# Reshaping an antibody interface with Avd

The starting design was an antibody Fv against Avd, a diversity-generating retroelement protein from candidate-phyla bacteria. All structures and binding effects here were computed, not measured.

Target: MERAEVPILKKTIELYKTYYNFLELFPKKDKYALGAKCEEYIIAVLELLLETSYLPKEAKRPILLAANNKFETLKIFIRVLRELKILDQKKYLTLQTTIQEIGRMFGGWIKTL

Starting Fv: VH: DVQLQESGPSLVKPSQTLSLTCSVTGDSLSRILLSWIRKFPGNRLEYMGYVLLSGHKYYNPSLKSRISITRDTSKNQYYLDLNSVTTEDTATYYCANLYHGYWGQGTLVTVSA VL: DIVLTQSPATLSVTPGNSVSLSCRASQSIEDELHWYQQKSHESPRLLIKYASNLESGIPSRFRGRGRGTRFRLSINSVETEDFGMYFCQQYYSRNTTFGGGTKLEIK

A model of the two together, with the target as the first chain:
Amino acid sequence: MERAEVPILKKTIELYKTYYNFLELFPKKDKYALGAKCEEYIIAVLELLLETSYLPKEAKRPILLAANNKFETLKIFIRVLRELKILDQKKYLTLQTTIQEIGRMFGGWIKTL
Amino acid sequence: DVQLQESGPSLVKPSQTLSLTCSVTGDSLSRILLSWIRKFPGNRLEYMGYVLLSGHKYYNPSLKSRISITRDTSKNQYYLDLNSVTTEDTATYYCANLYHGYWGQGTLVTVSA
Amino acid sequence: DIVLTQSPATLSVTPGNSVSLSCRASQSIEDELHWYQQKSHESPRLLIKYASNLESGIPSRFRGRGRGTRFRLSINSVETEDFGMYFCQQYYSRNTTFGGGTKLEIK
């Protein structure tokens, strides 16, 4: 009933809002380095998901895979933020909950294309 | 409300390049996907193609060697160039967002010696 | 390319009666079919997305159904403003295509 793009867009916007609030608290050097890179990647994922939603079904797969690739890279960068202790454990787990939901949505959508 | 308006020459000679502009008001070209579509005499509609914000593009294979679609986000304008036209390219040309169903008013282009 | 065959080519109806228009796809397009209305000297107007989803501002007398290869547009109690051309469009393949149209005219 609801198109597949609606839940993943909503969840990725939620991820962005949560990350935006955490980014505010980063040390200055990290906010403008890896912190800014992660924000850039979340925005890139959102832009690719929006373009995917506009396309005819058979045209969606390459653009959705590009979004998924950016998302996989983002997951690595978020883990590095935890390993460098820029994100504490609580903030990291908060992001990971949303990240894992988005990951399942990518997998499900790709299977239907 | 989004409005689309096609503009360009109404008469083009064979072998020349047909160049059209779609002007967008009421939203940013950076947030919407537009396509070019043409309607031949006799009511046959033909999809021509698009270019995405990401740079990805699609052109109808029947036009692939002759068509170029470009965009200028700062002017909120979307462009069509069709090279080496013949009388068979006589049609009403539309720009449209096919996902949301917004169409321009169309512009009739006649290709005649 | 996916061929969409619309029938009938012309449908004559007295206002107040109901009609049904057919669109058949040459292969399965699941529910990726849209319906448009185009009146003389106007741009196409999107009526229905994804076979059955009525667009905002479209009267409830319009109803779409179908999946796979066979689709129908129904108009209950046709009104005088409903006369014109009706096109189906598949949004399944990269090269989206349109049907040849059904002309709805007054009987």

H: and L: mark the heavy and light chains, and unprefixed residues belong to the target. Numbering is sequential along each chain rather than by an antibody scheme.

The Fv straddled a short loop between target helices. H:Leu33, H:Tyr50, H:Tyr99 and L:Tyr91 surrounded the patch formed by Tyr54, Leu55 and Pro56. On one side, CDR-H2 hydrogen-bonded to Glu51, and on the other, CDR-L3 paired with the backbone of Lys57 and Glu58. Acidic CDR-L1 residues formed salt bridges with Arg3 and Lys57.

## H:Ile32Met, L:Glu30Asp, L:Arg94Lys

Modelled with the target, this variant was seemingly a stronger binder and became the parent, the design on which further swaps were made. The shorter L:Asp30 kept the Lys57 salt bridge but gave up packing there. L:Lys94 still lay against Glu58 and Ala59, without arginine's hydrogen bond to the Glu58 backbone. H:Met32, like isoleucine, only grazed Tyr54. These contacts did not explain the gain.

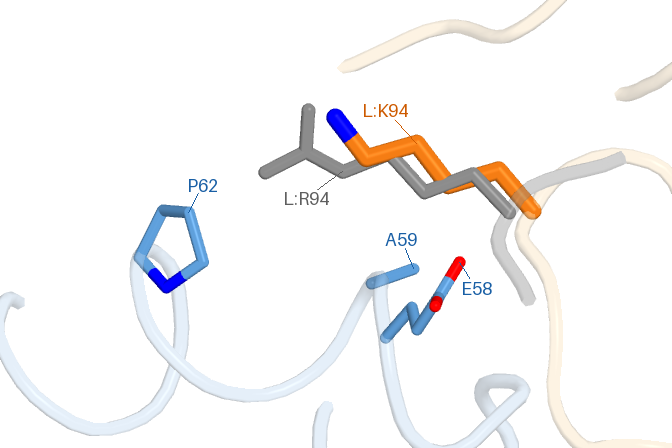
L:Arg94Lys beside Glu58, Ala59 and Pro62, with the old side chain gray, the new one orange and target residues blue. In every panel, a dashed line is a polar contact in that particular model; the description keeps to bonds found in a majority of the models.

## H:Tyr50Ala, H:Ser54Arg, H:Tyr99Val

These swaps seemed to hurt predicted binding. H:Ala50 no longer reached Leu55, and H:Val99 kept Tyr54 but lost Ser53. H:Arg54 rested on Leu48 and Glu51 in place of serine's hydrogen bonds to Glu51, and neighbouring H:Leu53 lost its backbone bond too. Either the missing rings or the missing hydrogen bonds could have been responsible.

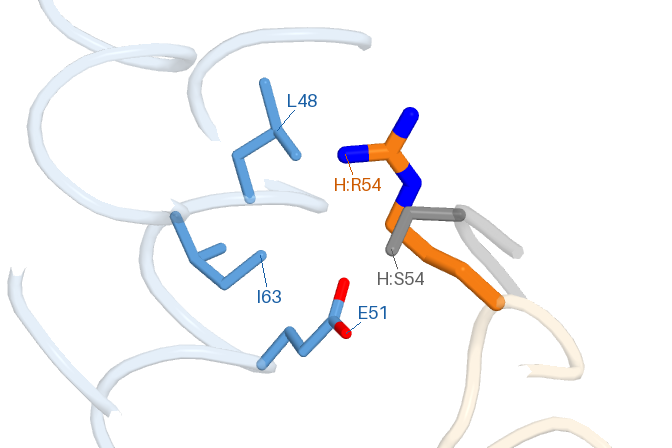
H:Ser54Arg with Leu48, Glu51 and Ile63.

## H:Tyr50Thr, H:Tyr99Glu, L:Tyr50Phe

According to the prediction, this combination made the Fv far worse at holding the target. No reliable placement emerged, so its contacts were unknown. In the parent, H:Tyr50 covered Leu55, H:Tyr99 met Ser53 and Tyr54, and L:Tyr50 leaned on Arg3. A small threonine and a charged glutamate were plausibly poor replacements for rings around a largely hydrophobic patch.

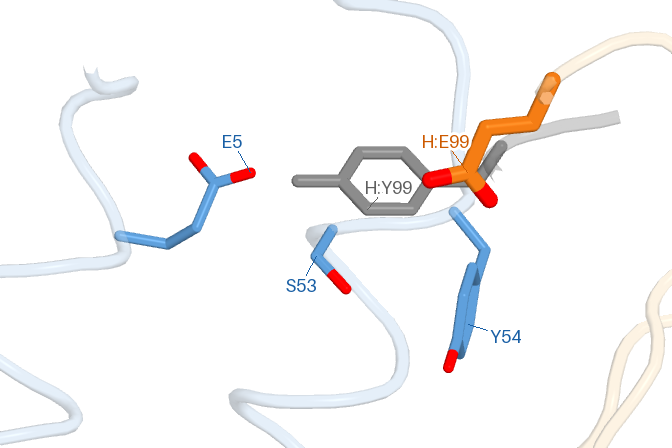
H:Tyr99Glu with Glu5, Ser53 and Tyr54.

## H:Ser54Leu, H:Tyr99Arg, L:Tyr50Phe

In the modelled complex, this variant was seemingly a weaker binder. H:Arg99 stayed on Tyr54, gaining a salt bridge to Glu5 and a hydrogen bond to the Ser53 backbone, but brought positive charge close to Arg3. H:Leu54 reached Leu48 while sacrificing the side-chain hydrogen bond to Glu51, and L:Phe50 preserved the Arg3 packing. Repulsion and the lost serine hydroxyl may have outweighed the additions.

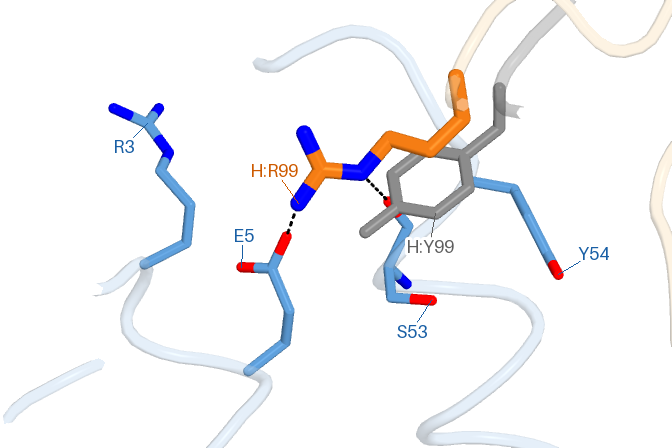
H:Tyr99Arg among Arg3, Glu5, Ser53 and Tyr54.

## L:Tyr50Arg, L:Tyr91Arg, L:Tyr92Val

These swaps seemed to hurt predicted binding badly, leaving the Fv's position uncertain. The parent's CDR-L3 tyrosines had together covered the stretch from Tyr54 to Glu58, and neither arginine nor valine offered a comparable aromatic face. L:Arg50 may also have repelled Arg3, against which the tyrosine had rested.

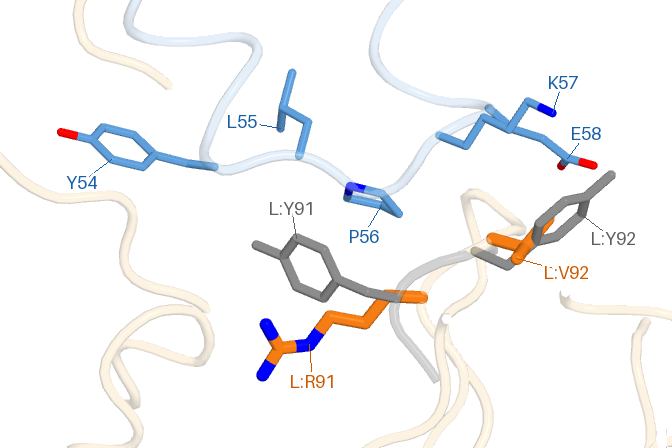
L:Tyr91Arg and L:Tyr92Val along the target from Tyr54 to Glu58.

## H:Leu53Arg, L:Tyr92Phe, L:Ser93Ile

The prediction made this variant far worse at holding the target, with no dependable binding geometry. H:Leu53 had bonded to Glu51, and L:Tyr92 to Lys57 and Glu58, through backbone atoms that the swaps retained. L:Ser93 had only brushed Pro56 and Glu58. A branched isoleucine might have disturbed CDR-L3, but the old contacts identified no clear cause.

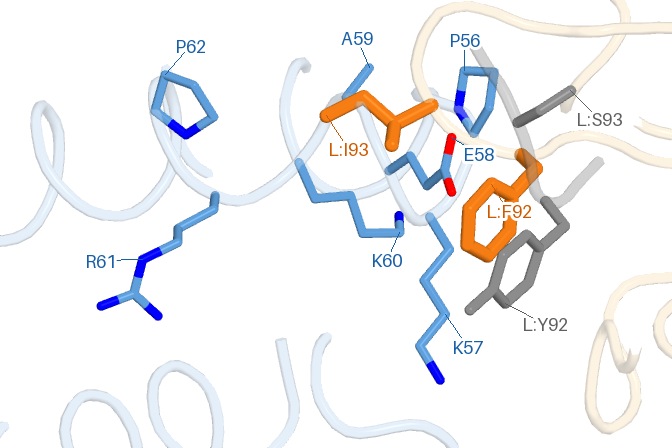
L:Tyr92Phe and L:Ser93Ile overlaid on the parent's pose, beside Pro56 through Pro62.

## L:Asn53Glu, L:Tyr91Arg, L:Tyr92Lys

Modelled against Avd, this variant was seemingly a much weaker binder. L:Arg91 retained the hydrogen bonds and Pro56 contact but stopped packing against Tyr54 and Leu55. L:Lys92 held Glu58 and let go of Lys57. L:Glu53, at a previously unengaged position, merely skimmed Met1. This suggested that the surviving hydrogen bonds could not make up for lost aromatic packing.

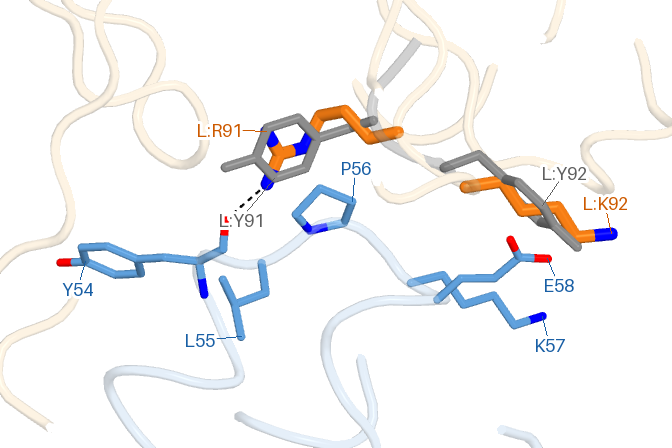
L:Tyr91Arg and L:Tyr92Lys beside Tyr54 through Glu58.

## H:Leu33Gly, H:Tyr50Ile, L:Asp30Thr

This set seemed to hurt computed binding. H:Gly33 gave up nearly all of leucine's contact with Tyr54 and Leu55, and H:Ile50 met Tyr54 instead of Leu55. Neutral L:Thr30 lost the Lys57 salt bridge. New packing by H:Met32 on Tyr54 and L:Thr96 on Pro56 apparently did not compensate.

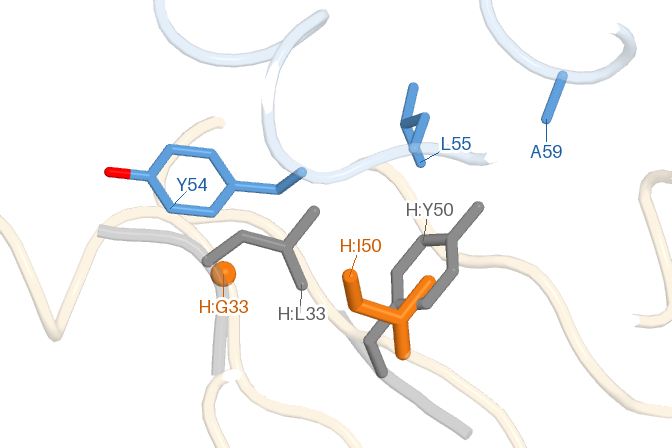
H:Tyr50Ile and H:Leu33Gly with Tyr54, Leu55 and Ala59.

## H:Leu53Arg, H:Lys57Ile, H:Gly101Ala

According to the prediction, these swaps made the Fv better at holding the target, and all were carried forward. In CDR-H2, H:Arg53 kept the backbone bond to Glu51 and added packing and a salt bridge with Glu47. Neither of the other positions made steady target contact before or after. Elsewhere, H:Leu33 gained Glu51 and H:His100 lost Tyr54. Complementing the acidic helix was the likeliest benefit, although the arginine was never tested alone and had also appeared in the much weaker variant with L:Tyr92Phe and L:Ser93Ile.

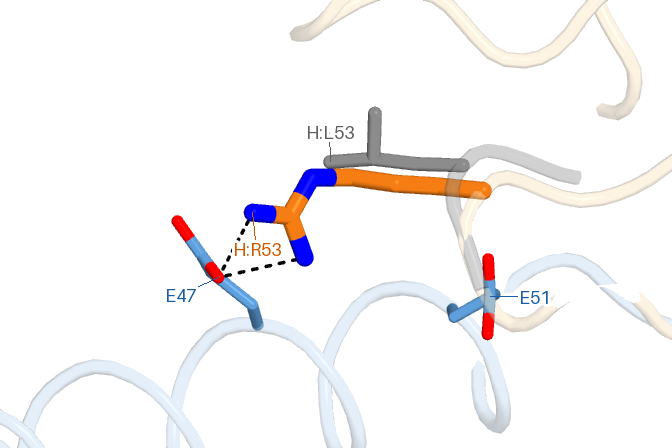
H:Leu53Arg with Glu47 and Glu51.

## L:Tyr91Asp, L:Tyr92His, L:Ser93Asn

As modelled, this variant was seemingly a far weaker binder than the new parent and could not be placed with confidence. Smaller, more polar residues replaced the tyrosines spanning Tyr54 to Glu58, while L:Ser93 had contributed little contact. Aspartate probably suited the nonpolar surface of Leu55 and Pro56 poorly, since burying a charge is costly.

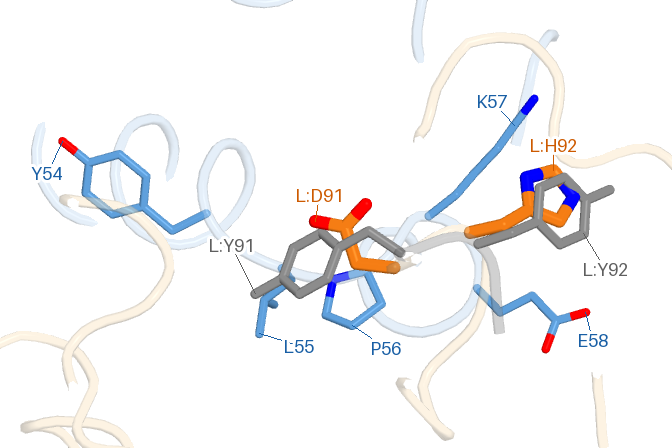
L:Tyr91Asp and L:Tyr92His overlaid on the parent's pose, beside Tyr54 through Glu58.

## H:Leu33Val, L:Glu32Ala, L:Tyr50Phe

These swaps seemed to hurt predicted binding severely. L:Ala32 lost both the Arg3 salt bridge and the Lys57 packing. H:Val33 scarcely reached Glu51, whereas leucine had pressed against it and Tyr54. L:Phe50 stayed on Arg3 but lacked the hydroxyl that, in this parent, bonded to the Ser53 backbone. Each trim removed an interaction, so the cost may have been shared.

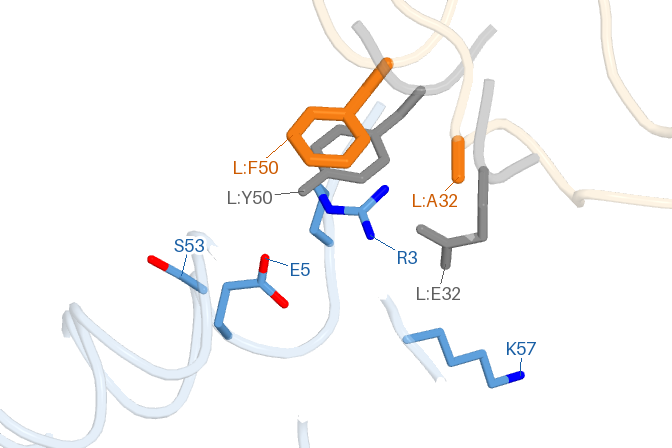
L:Tyr50Phe and L:Glu32Ala with Arg3, Glu5, Ser53 and Lys57.

## H:Ser28Phe, H:Leu52Ala, L:Asn53Thr

The prediction had this variant holding the target better, and it became the parent. H:Phe28 lay against Glu47, where serine had made no steady contact. H:Ala52 kept Glu51 but released Leu55 and Ile63, and L:Thr53 dropped a marginal contact with Arg3.

More of CDR-H1 engaged the helix: H:Leu29 met Leu50, and H:Met32 met Leu50 and Glu51. That packing plausibly outweighed the losses, which included the Glu51 contacts of H:Leu33 and the H:Arg53 backbone.

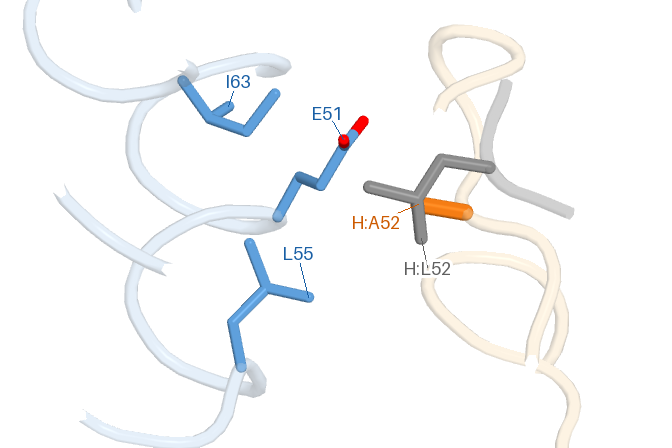
H:Leu52Ala with Glu51, Leu55 and Ile63.

## H:Leu29Ile, H:His56Arg, L:Asp30Glu

Modelled in the complex, this variant was seemingly a much weaker binder. H:Arg56 kept the Ile63 contact and added a Glu51 salt bridge, while L:Glu30 added packing to its Lys57 bridge. However, H:Ile29 came off Leu50, H:Phe28 left Glu47, and H:Met32 left Leu50 and Glu51. Isoleucine's branching near the backbone may have unsettled CDR-H1, though the swaps were not separated.

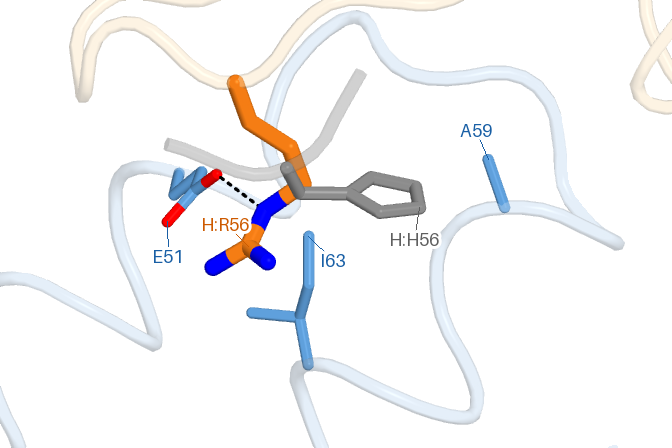
H:His56Arg with Glu51, Ala59 and Ile63.

## H:Tyr50Thr, H:Ser54Glu, L:Tyr50Gln

This combination seemed to hurt computed binding greatly and gave no trustworthy complex. It removed the rings that had rested on Leu55 and Arg3. It also replaced the serine donating a hydrogen bond to Glu51 with a carboxylate likely to repel that residue.

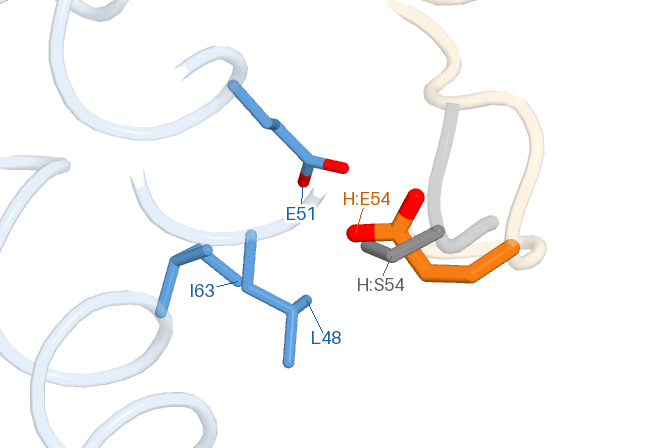
H:Ser54Glu overlaid on the parent's pose, with Leu48, Glu51 and Ile63.

## H:Tyr50Leu, H:Ser54Pro, L:Tyr91Phe

According to the prediction, these swaps left the Fv far worse at holding the target, with its orientation unresolved. Proline had neither a hydroxyl nor a backbone NH to offer Glu51. L:Phe91 lacked the hydroxyl for bonding to the Tyr54 backbone, and H:Leu50 might have fallen short of Leu55. Any of these could have contributed.

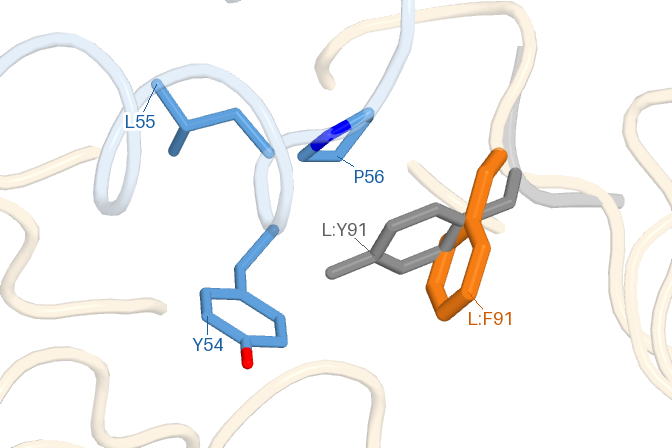
L:Tyr91Phe overlaid on the parent's pose, with Tyr54, Leu55 and Pro56.

## H:Arg53Phe, H:Ser54Thr, L:Tyr91Gly

This variant, modelled with Avd, was seemingly a weaker binder. H:Phe53 traded the Glu47 salt bridge for packing against Glu47 and Glu51, while H:Thr54 preserved serine's hydrogen bonds. L:Gly91 kept only the backbone bond to Lys57. Elsewhere, H:His56 lost Ile63, and gains included H:Phe28 on Leu50 and H:Tyr50 on Pro56. The missing tyrosine and salt bridge were the likeliest costs.

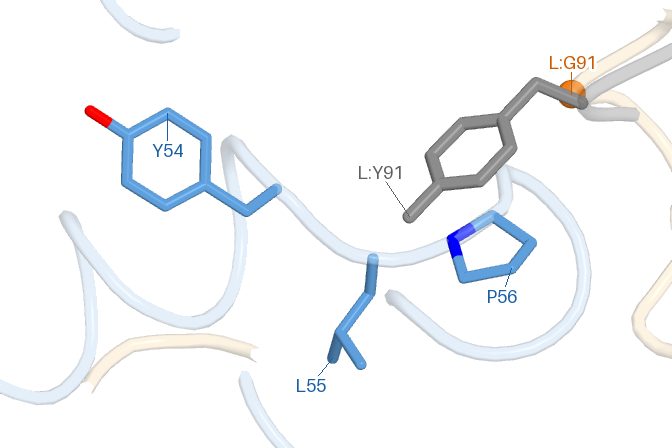
L:Tyr91Gly with Tyr54, Leu55 and Pro56.

## The resulting design and what Avd wants

The best design was the variant that added H:Ser28Phe, H:Leu52Ala and L:Asn53Thr. It inherited H:Ile32Met, H:Leu53Arg, H:Lys57Ile, H:Gly101Ala, L:Glu30Asp and L:Arg94Lys. Its predicted binding was far better than the starting Fv's, with a confidently modelled interface.

Final Fv: VH: DVQLQESGPSLVKPSQTLSLTCSVTGDFLSRMLLSWIRKFPGNRLEYMGYVARSGHIYYNPSLKSRISITRDTSKNQYYLDLNSVTTEDTATYYCANLYHAYWGQGTLVTVSA VL: DIVLTQSPATLSVTPGNSVSLSCRASQSIDDELHWYQQKSHESPRLLIKYASTLESGIPSRFRGRGRGTRFRLSINSVETEDFGMYFCQQYYSKNTTFGGGTKLEIK

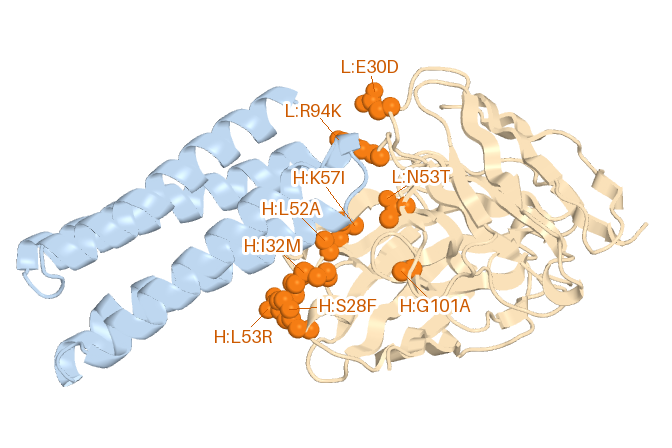
The whole final complex, with the target pale blue, the binder pale orange and side chains changed from the start as orange spheres.

Because swaps always came in groups, preferences at single positions remained inferences. The predictions favored aromatic and hydrophobic cover over Tyr54, Leu55 and Pro56, supplied by H:Leu33, H:Tyr50, H:Tyr99 and L:Tyr91, with L:Tyr92 continuing along Lys57 and Glu58. On the preceding helix, they favored nonpolar packing from H:Phe28, H:Leu29 and H:Met32, a positive H:Arg53 facing Glu47, and a small hydroxyl residue such as H:Ser54 bonding to Glu51. Arg3 and Lys57 were matched by acidic L:Asp30, L:Asp31 and L:Glu32, with L:Tyr50 alongside Arg3.

The predictions disfavored variants that replaced the interface tyrosines, shrank H:Leu33, neutralized CDR-L1 acids or removed the H:Ser54 hydroxyl. New salt bridges did not pay off when they came with a nearby like charge or lost CDR-H1 packing. The favored binder kept its central aromatic contacts and extended its reach along the helix toward Glu47 and Leu50.